Side-chain changes in a minibinder against cyclic pyranopterin monophosphate synthase

Our starting design was an 88-residue minibinder that laid its first and fourth helices against a largely helical patch of a bacterial cyclic pyranopterin monophosphate synthase. All structures and outcomes here were computed, so experiments might show something different.

The target: MEKKLSHINASGNAEMVDVSEKQVSSRIAIASGRVLFPTEVYKELRQQDFLGKKGSIVQTAVIAGIQGVKKTSELIPLCHQINLTKIDVDIVPGDNQFLITCTVKCDGKTGVEMEALTGVSVAALTLYDMCKALSQDIVISTIQLERKSGGKNDYER

The starting binder: ENNAVLFLRAFLKMQGLSKKEQNALVKEFERIAAKLGGLTAENLAIFIMRLLVEAGKEHQIEKLYDLIGAFFGVDAEDIRRVAERARQ

In silico complex, binder last:
């Protein structure tokens, strides 16, 4: 079976998906992403204790990610506005990187994978912005869907 | 979930509290806010400010007001003024 692009009607034009006939269900999506640092930059961040969950860089990026999730329909033109029941943004330091994970839940008629991806993206941009004075070589990498469930087609990476 | 509750849960998680502790403090916040005019940015700021004072983490309070202001789209100085008046 040939898969079709979302948001493209039979005429080949962009259009929002009609969800009026779909059933309300409990839906979850998890996305992840990474912000990569040169070794010397990361060492500086560690020495100043910016890498922990209590650090101002992490706190600001978590809040920004949550705002991004909530504003997804304002940023992604063909996404429905969705009433969300959970938004969780987690940022964990790693080997010269931050790992960002965004989990979103709703009870609704459409999946929340775009909300999860947007949350990761905005959190990553915020980490970049907070750290950019230290290096132009910071890289946002590997923004991807990890899991979705509760709709028609579940996914696990 | 209400924006103030979303912010509170994220904050408590970042402070390292367990899910059980988060739920208990969210319920306490909701009970107090109902008596004070609702789940507002100002009532949230007062609640978290008191938690930070009780935990000996006063140095985090000014950034808290900035974050709440940004999250709710309101002037952080208005948040600071209301919360600091309550702190006295």
């Amino acid at each position: 079976m040939e898969k079709k692009l979302s948001h493209i009607n039979a005429s080949g034009n962009a259009e929002m998906v009609d969800v009026s006939e779909k059933q309300v269900s409990s839906r979850i999506a998890i996305a992840s992403g990474r912000v990569l640092f040169p070794t010397e930059v990361y060492k500086e961040l560690r020495q100043q204790d910016f890498l922990g969950k209590k650090g101002s860089i992490v706190q600001t990026a978590v809040i920004a990610g949550i705002q991004g999730v909530k504003k997804t329909s304002e940023l992604i033109p063909l996404c429905h506005q969705i009433n969300l029941t959970k938004i969780d943004v987690d940022i964990v330091p790693g080997d010269n990187q931050f790992l960002i994970t965004c989990t979103v839940k709703c009870d609704g008629k459409t999946g929340v994978e775009m909300e999860a991806l947007t949350g990761v993206s905005v959190a990553a941009l915020t980490l970049y912005d907070m750290c950019k004075a230290l290096s132009q070589d910071i890289v946002i990498s590997t923004i991807q869907l990890e899991r979705k469930s509760g709709g028609k087609n579940d996914y696990e990476r | 979930e209400n924006n103030a509750v979303l912010f509170l849960r994220a904050f408590l998680k970042m402070q390292g509290l367990s899910k059980k502790e988060q739920n208990a403090l969210v319920k306490e916040f909701e009970r107090i806010a109902a008596k004070l005019g609702g789940l507002t940015a100002e009532n949230l700021a007062i609640f978290i400010m008191r938690l930070l004072v009780e935990a000996g983490k006063e140095h985090q309070i000014e950034k808290l007001y900035d974050l709440i202001g940004a999250f709710f789209g309101v002037d952080a100085e208005d948040i600071r003024r209301v919360a600091e008046r309550a702190r006295q």

From binder helix 1, F7 rested on target I63, and M14 on target Q59, V62 and I63. Binder L6 lay against target K70 and I87, while N3 hydrogen-bonded to that same lysine and K13 formed a salt bridge with target D88. From helix 4, L67 covered target Q59 and T60, F71 met target I63, I66 and Q67, and A70 made a backbone hydrogen bond to target Q67. In a binder loop, K57 sat near the like charge of target K54.

Each mutant carried a change in the binder and was compared with the parent, meaning the best design up to that point.

1. Per the model, F71Y appeared to compromise binding. The parent's phenylalanine, on helix 4, lay across target I63, I66 and Q67. Tyrosine adds a hydroxyl that may be costly to bury beside isoleucines, but the mutant could not be placed reliably, so that remained a guess. F71 stayed.

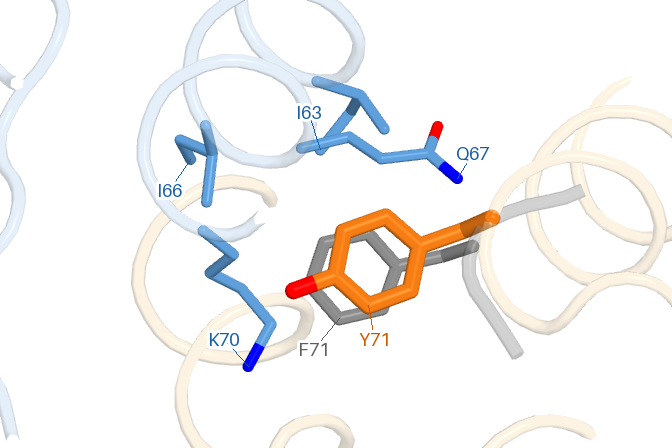
F71Y beside target I63, I66, Q67 and K70, with the old side chain in gray, the new one in orange and target residues in blue. Here and below, any dashes link polar atoms that lie close in one sampled model; some don't hold up in repeat predictions, and the text doesn't count them.

2. Next came K13R, and the predicted verdict was a loss. The helix 1 lysine had paired with target D88. Arginine keeps the charge in a broader group, yet it yielded no trustworthy pose, leaving no contacts to explain the result. K13 was retained.

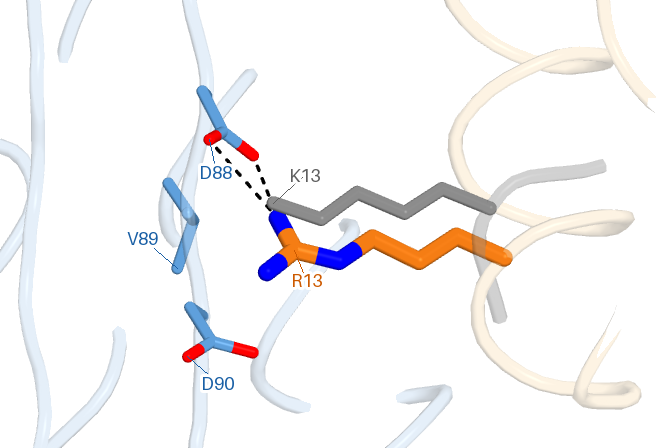
K13R with target D88, V89 and D90.

3. When K63F was introduced into the parent, predicted binding improved. On helix 4, the lysine had only grazed target G55, whereas the ring lay along the target loop of K54, G55 and S56. It probably helped by covering that loop and removing a positive charge near K54. Binder K13 also gained a salt bridge to target D90. This mutant became the parent.

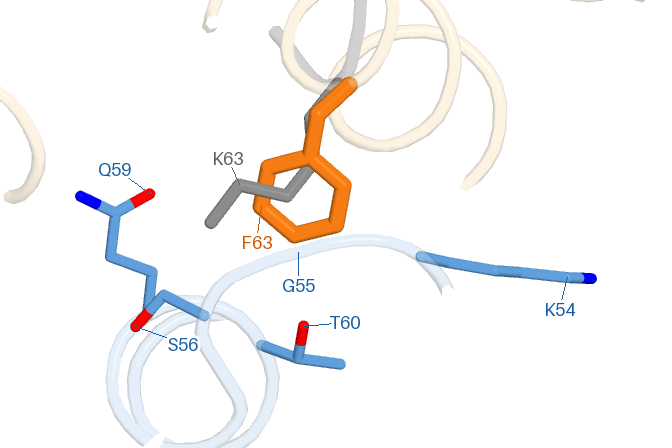
K63F with target K54, G55, S56, Q59 and T60.

4. The short version for N3D: better binding was predicted. Near the start of helix 1, a hydrogen bond to target K70 became a salt bridge. Aspartate is about the size of asparagine, so the complementary charge was the likely benefit. D3 was carried forward.

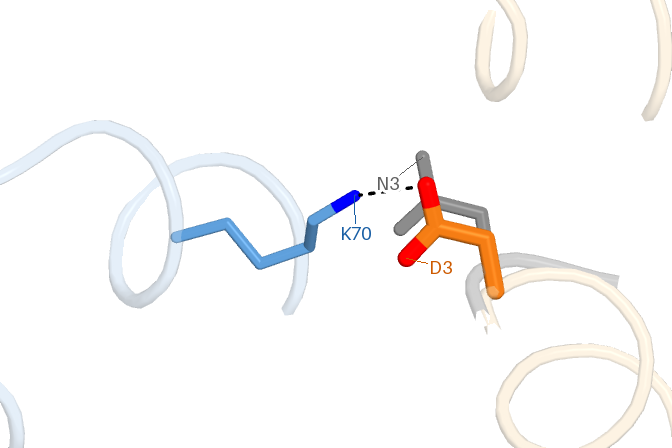
N3D with target K70.

5. With A10V, the complex was expected to form less readily. The helix 1 alanine had lightly brushed target V62, I63 and I66, and valine settled against I63. Meanwhile binder M14 lost target V62, and binder K19 no longer sat near the like charge of target K86. These mixed shifts offered no clear explanation, and the parent stood.

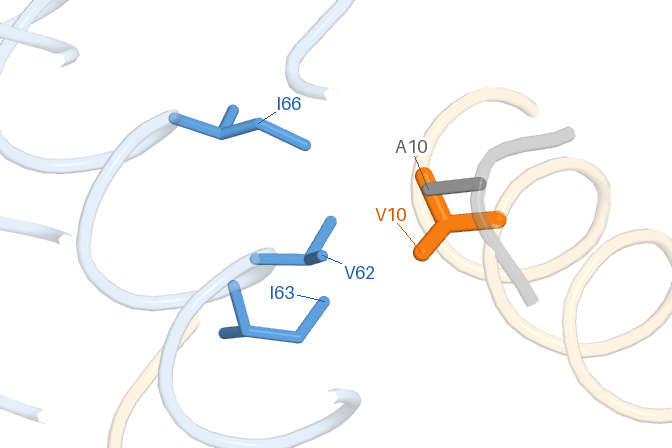
A10V with target V62, I63 and I66.

6. In the calculations, D3G appeared to weaken binding. Glycine hardly reached target K70, so the salt bridge disappeared, and binder F63 slipped off target S56. Both uncharged residues seen here had now fared worse than aspartate, suggesting that the charge pair mattered. D3 stayed.

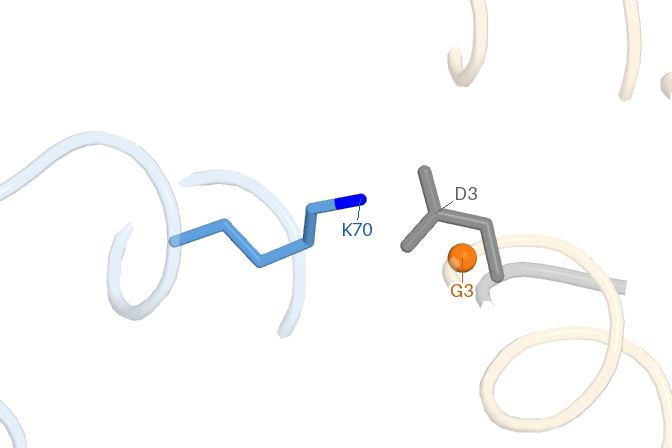
D3G with target K70.

7. For M14D, the computed verdict was neutral. The helix 1 methionine had leaned on target Q59 and V62. Aspartate kept Q59, gave up V62 and hydrogen-bonded to target S56, while binder F63 lost its own contact with that serine. The new bond may have offset the lost packing. The parent was kept.

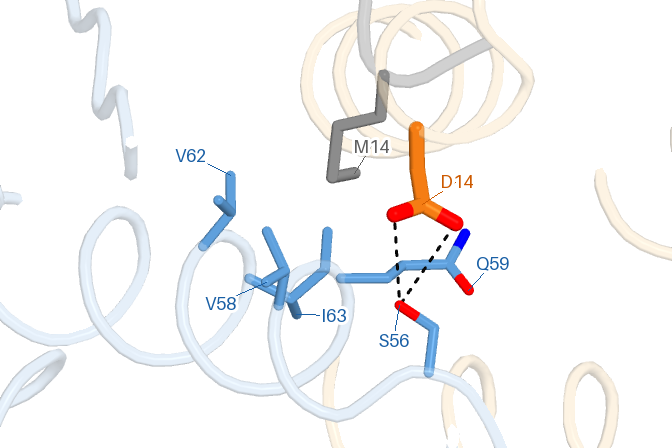
M14D with target S56, V58, Q59, V62 and I63.

8. When M14Q went into the parent, modelled binding was essentially unchanged. Glutamine, similar in length to methionine, still reached target Q59 and V62, although binder F63 again let go of target S56. Position 14 seemed to tolerate polar side chains without profiting from them, and methionine remained.

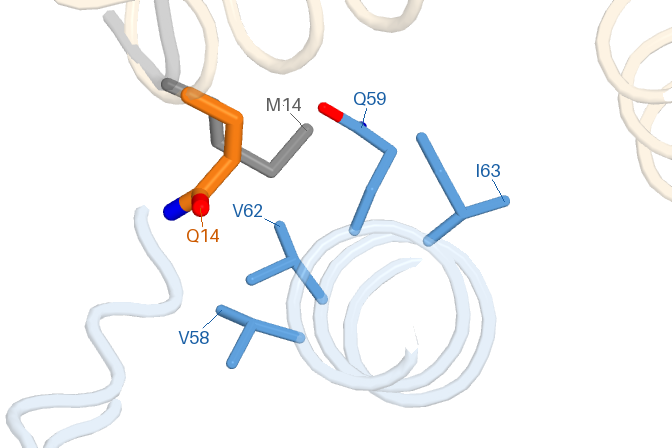
M14Q with target V58, Q59, V62 and I63.

9. The short version for F7G: much worse predicted binding. The helix 1 ring had rested on target I63, in the middle of the hydrophobic patch, and without it no dependable pose emerged. Glycine presumably left that isoleucine less covered and may also have loosened the helix. The change was dropped.

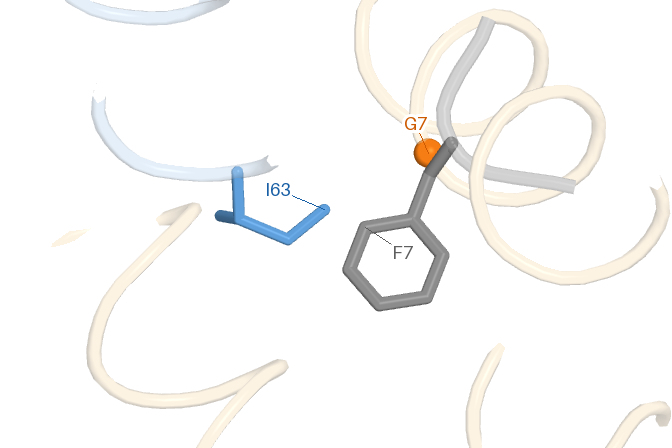
F7G with target I63.

10. Once the binder carried L64Q, its complex was predicted to form more readily. The helix 4 leucine had made no lasting contact with the target, while glutamine's amide hydrogen-bonded to target Q59, a plausible source of the gain. Elsewhere, binder M14 lost target V62, and binder K19 was no longer close to target K86. Q64 joined the parent.

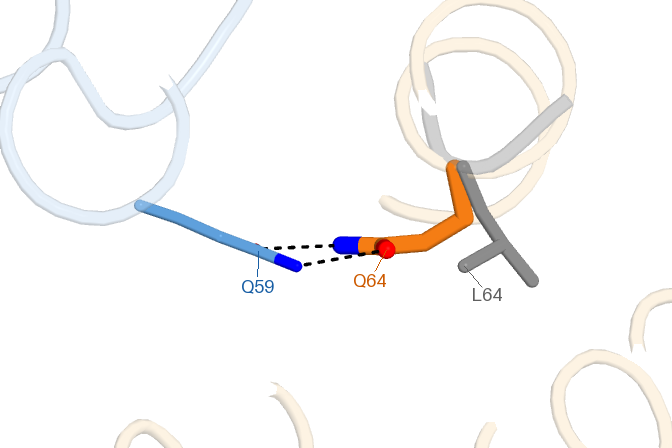
L64Q with target Q59.

11. According to the model, L6K compromised binding severely. The helix 1 leucine had nestled against I87 on a target strand, which lysine scarcely touched. The likely trouble was trading a hydrophobic side chain for a positive charge close to target K70. L6 was kept.

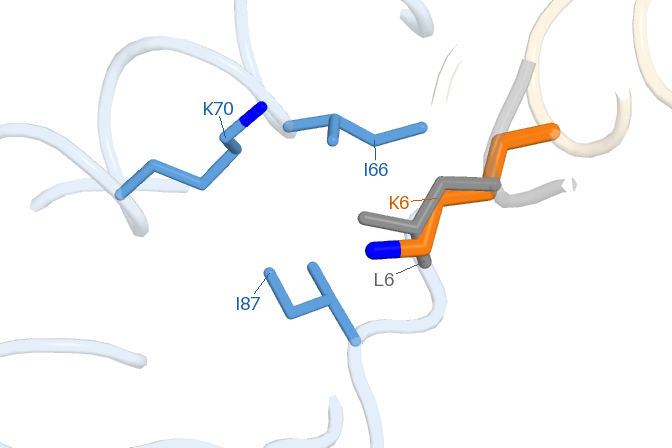
L6K with target I66, K70 and I87.

12. Then came I61L, with a neutral verdict predicted. Neither side chain at this helix 4 position made a persistent contact with the target, so exchanging two similar hydrophobic residues probably left the interface alone. The parent did not change.

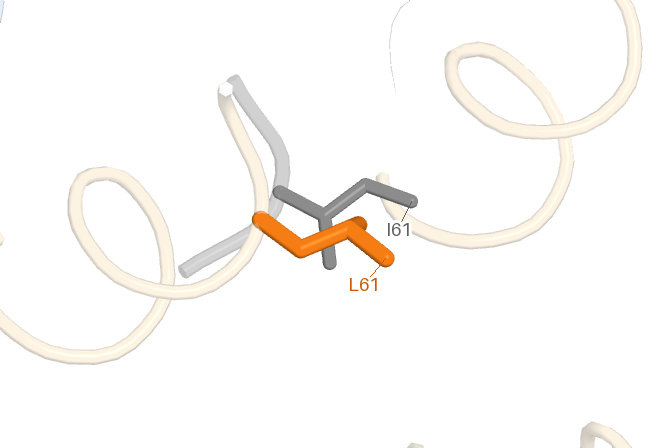
I61L, with no target residue near enough to be drawn.

13. When A10V was introduced into the current parent, computed binding improved. Where alanine had skimmed target V62, I63 and I66, valine now pressed on both V62 and I63. Binder L6 traded target I87 for I66, and binder K13 lost its bridge to target D88. The same change had been unfavorable in mutant 5, and the two parents differed only by L64Q. Perhaps that glutamine seated the binder so that valine fitted more fully. This time V10 was carried forward.

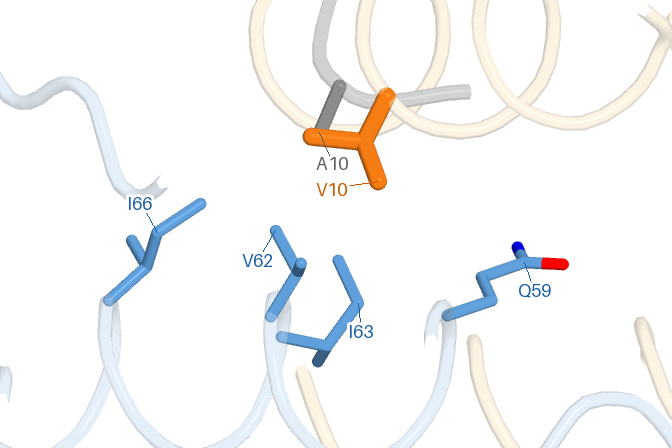
A10V with target Q59, V62, I63 and I66.

14. In brief, F63L gave worse predicted binding. Leucine reached the same target loop residues as the ring, K54, G55 and S56, but binder L67 lost contact with target I63. A broad, flat ring may have covered the loop and supported helix 4 better than either leucine or the original lysine. F63 stayed.

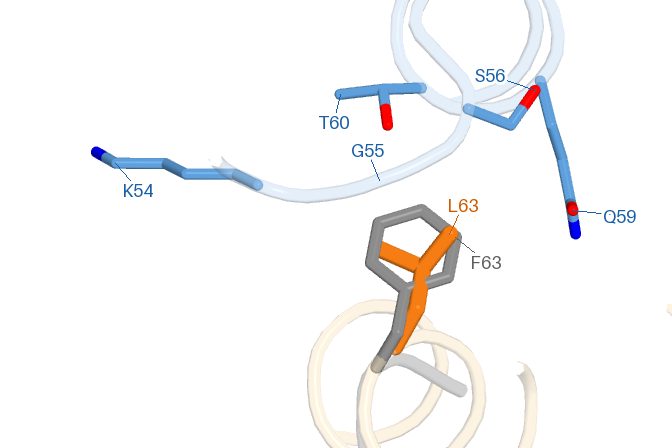
F63L with target K54, G55, S56, Q59 and T60.

15. With F7R, the complex was expected to form far less readily. Phenylalanine had covered target I63, and the arginine mutant had no convincing placement. Arginine has plenty of bulk, but its charge was presumably a poor match for this nonpolar surface. The parent stood.

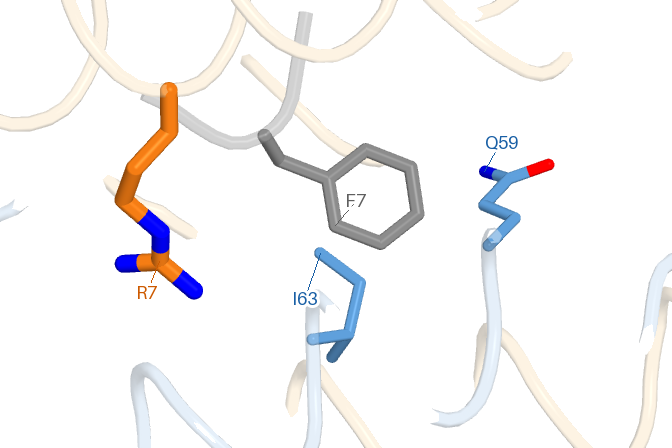
F7R, laid onto the parent's pose, with target Q59 and I63.

16. Per the prediction, F11Q appeared to weaken binding. Both side chains made only glancing contact with target Q59, so the interface contacts did not explain the loss. The helix 1 ring might instead have supported the binder's own fold. F11 was retained.

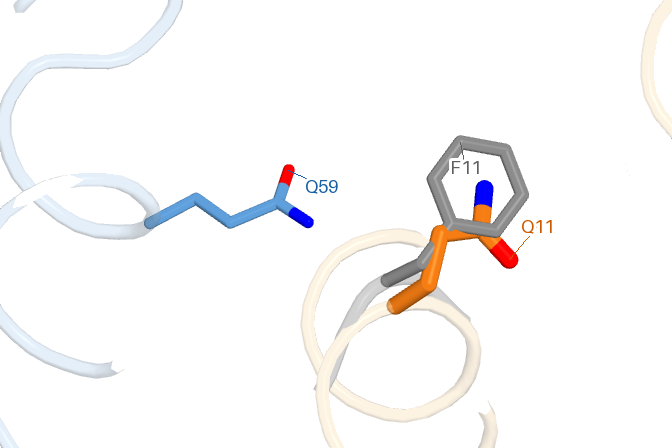
F11Q with target Q59.

17. For F7S, the modelled verdict was a loss. The small, polar serine only just reached target I63, where the ring had rested. The drop was less severe than with glycine or arginine, but all three pointed to a need for a large hydrophobic side chain. F7 stayed.

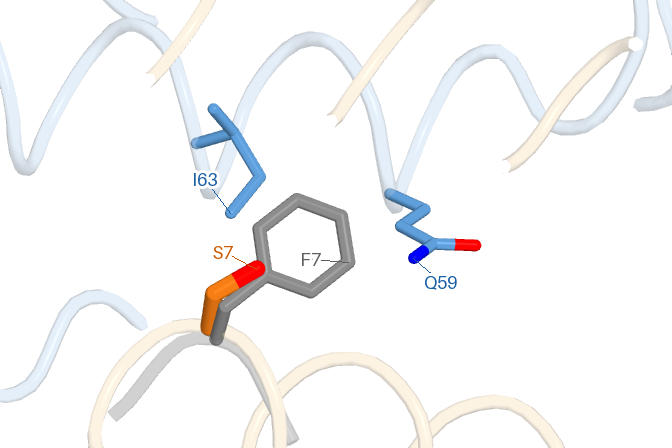
F7S with target Q59 and I63.

18. When Q64Y entered the parent, predicted binding weakened sharply. Tyrosine kept a hydrogen bond to target Q59 and even added packing against it, so the contacts did not account for the drop. The rigid ring may have been harder to accommodate than a slender, flexible amide. Q64 remained.

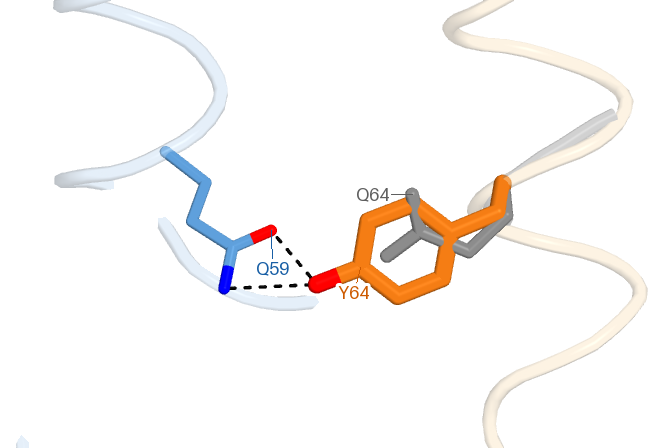
Q64Y with target Q59.

The best design overall was therefore mutant 13, carrying N3D+A10V+K63F+L64Q. It was predicted to bind far better than the start, and its interface was modelled with confidence.

Its sequence: ENDAVLFLRVFLKMQGLSKKEQNALVKEFERIAAKLGGLTAENLAIFIMRLLVEAGKEHQIEFQYDLIGAFFGVDAEDIRRVAERARQ

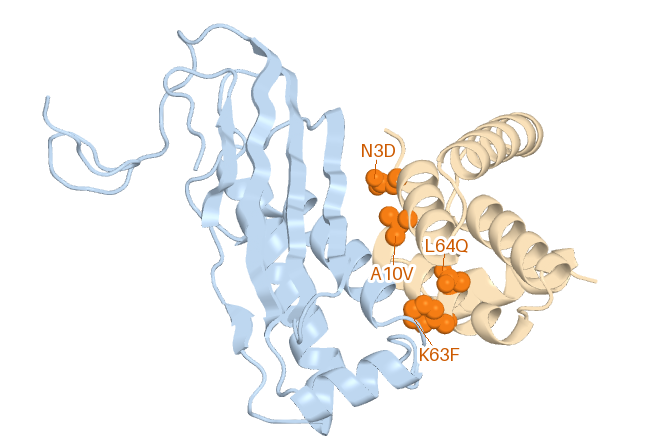
The whole final complex, with the target in pale blue, the binder in pale orange and the side chains that differ from the start as orange spheres.

So what did this target want from a binder? The predictions favored hydrophobic cover over target V62, I63 and I66, supplied by binder L6, F7, V10, L67 and F71, with valine helping only once Q64 was present. They also favored an aromatic ring at binder position 63, against the target loop from K54 to S56. Around that center, they favored matched polar partners: binder D3 for target K70, binder Q64 for target Q59, and binder K13 for target D90. Binder position 14 was more forgiving, accepting aspartate or glutamine.

The predictions argued against small or charged residues at binder position 7, lysine at 6 and tyrosine at 64, as well as glycine at 3 and glutamine at 11. Even the conservative-looking F71Y, K13R and F63L were disfavored, so at those positions, keeping the same broad class of side chain was not enough.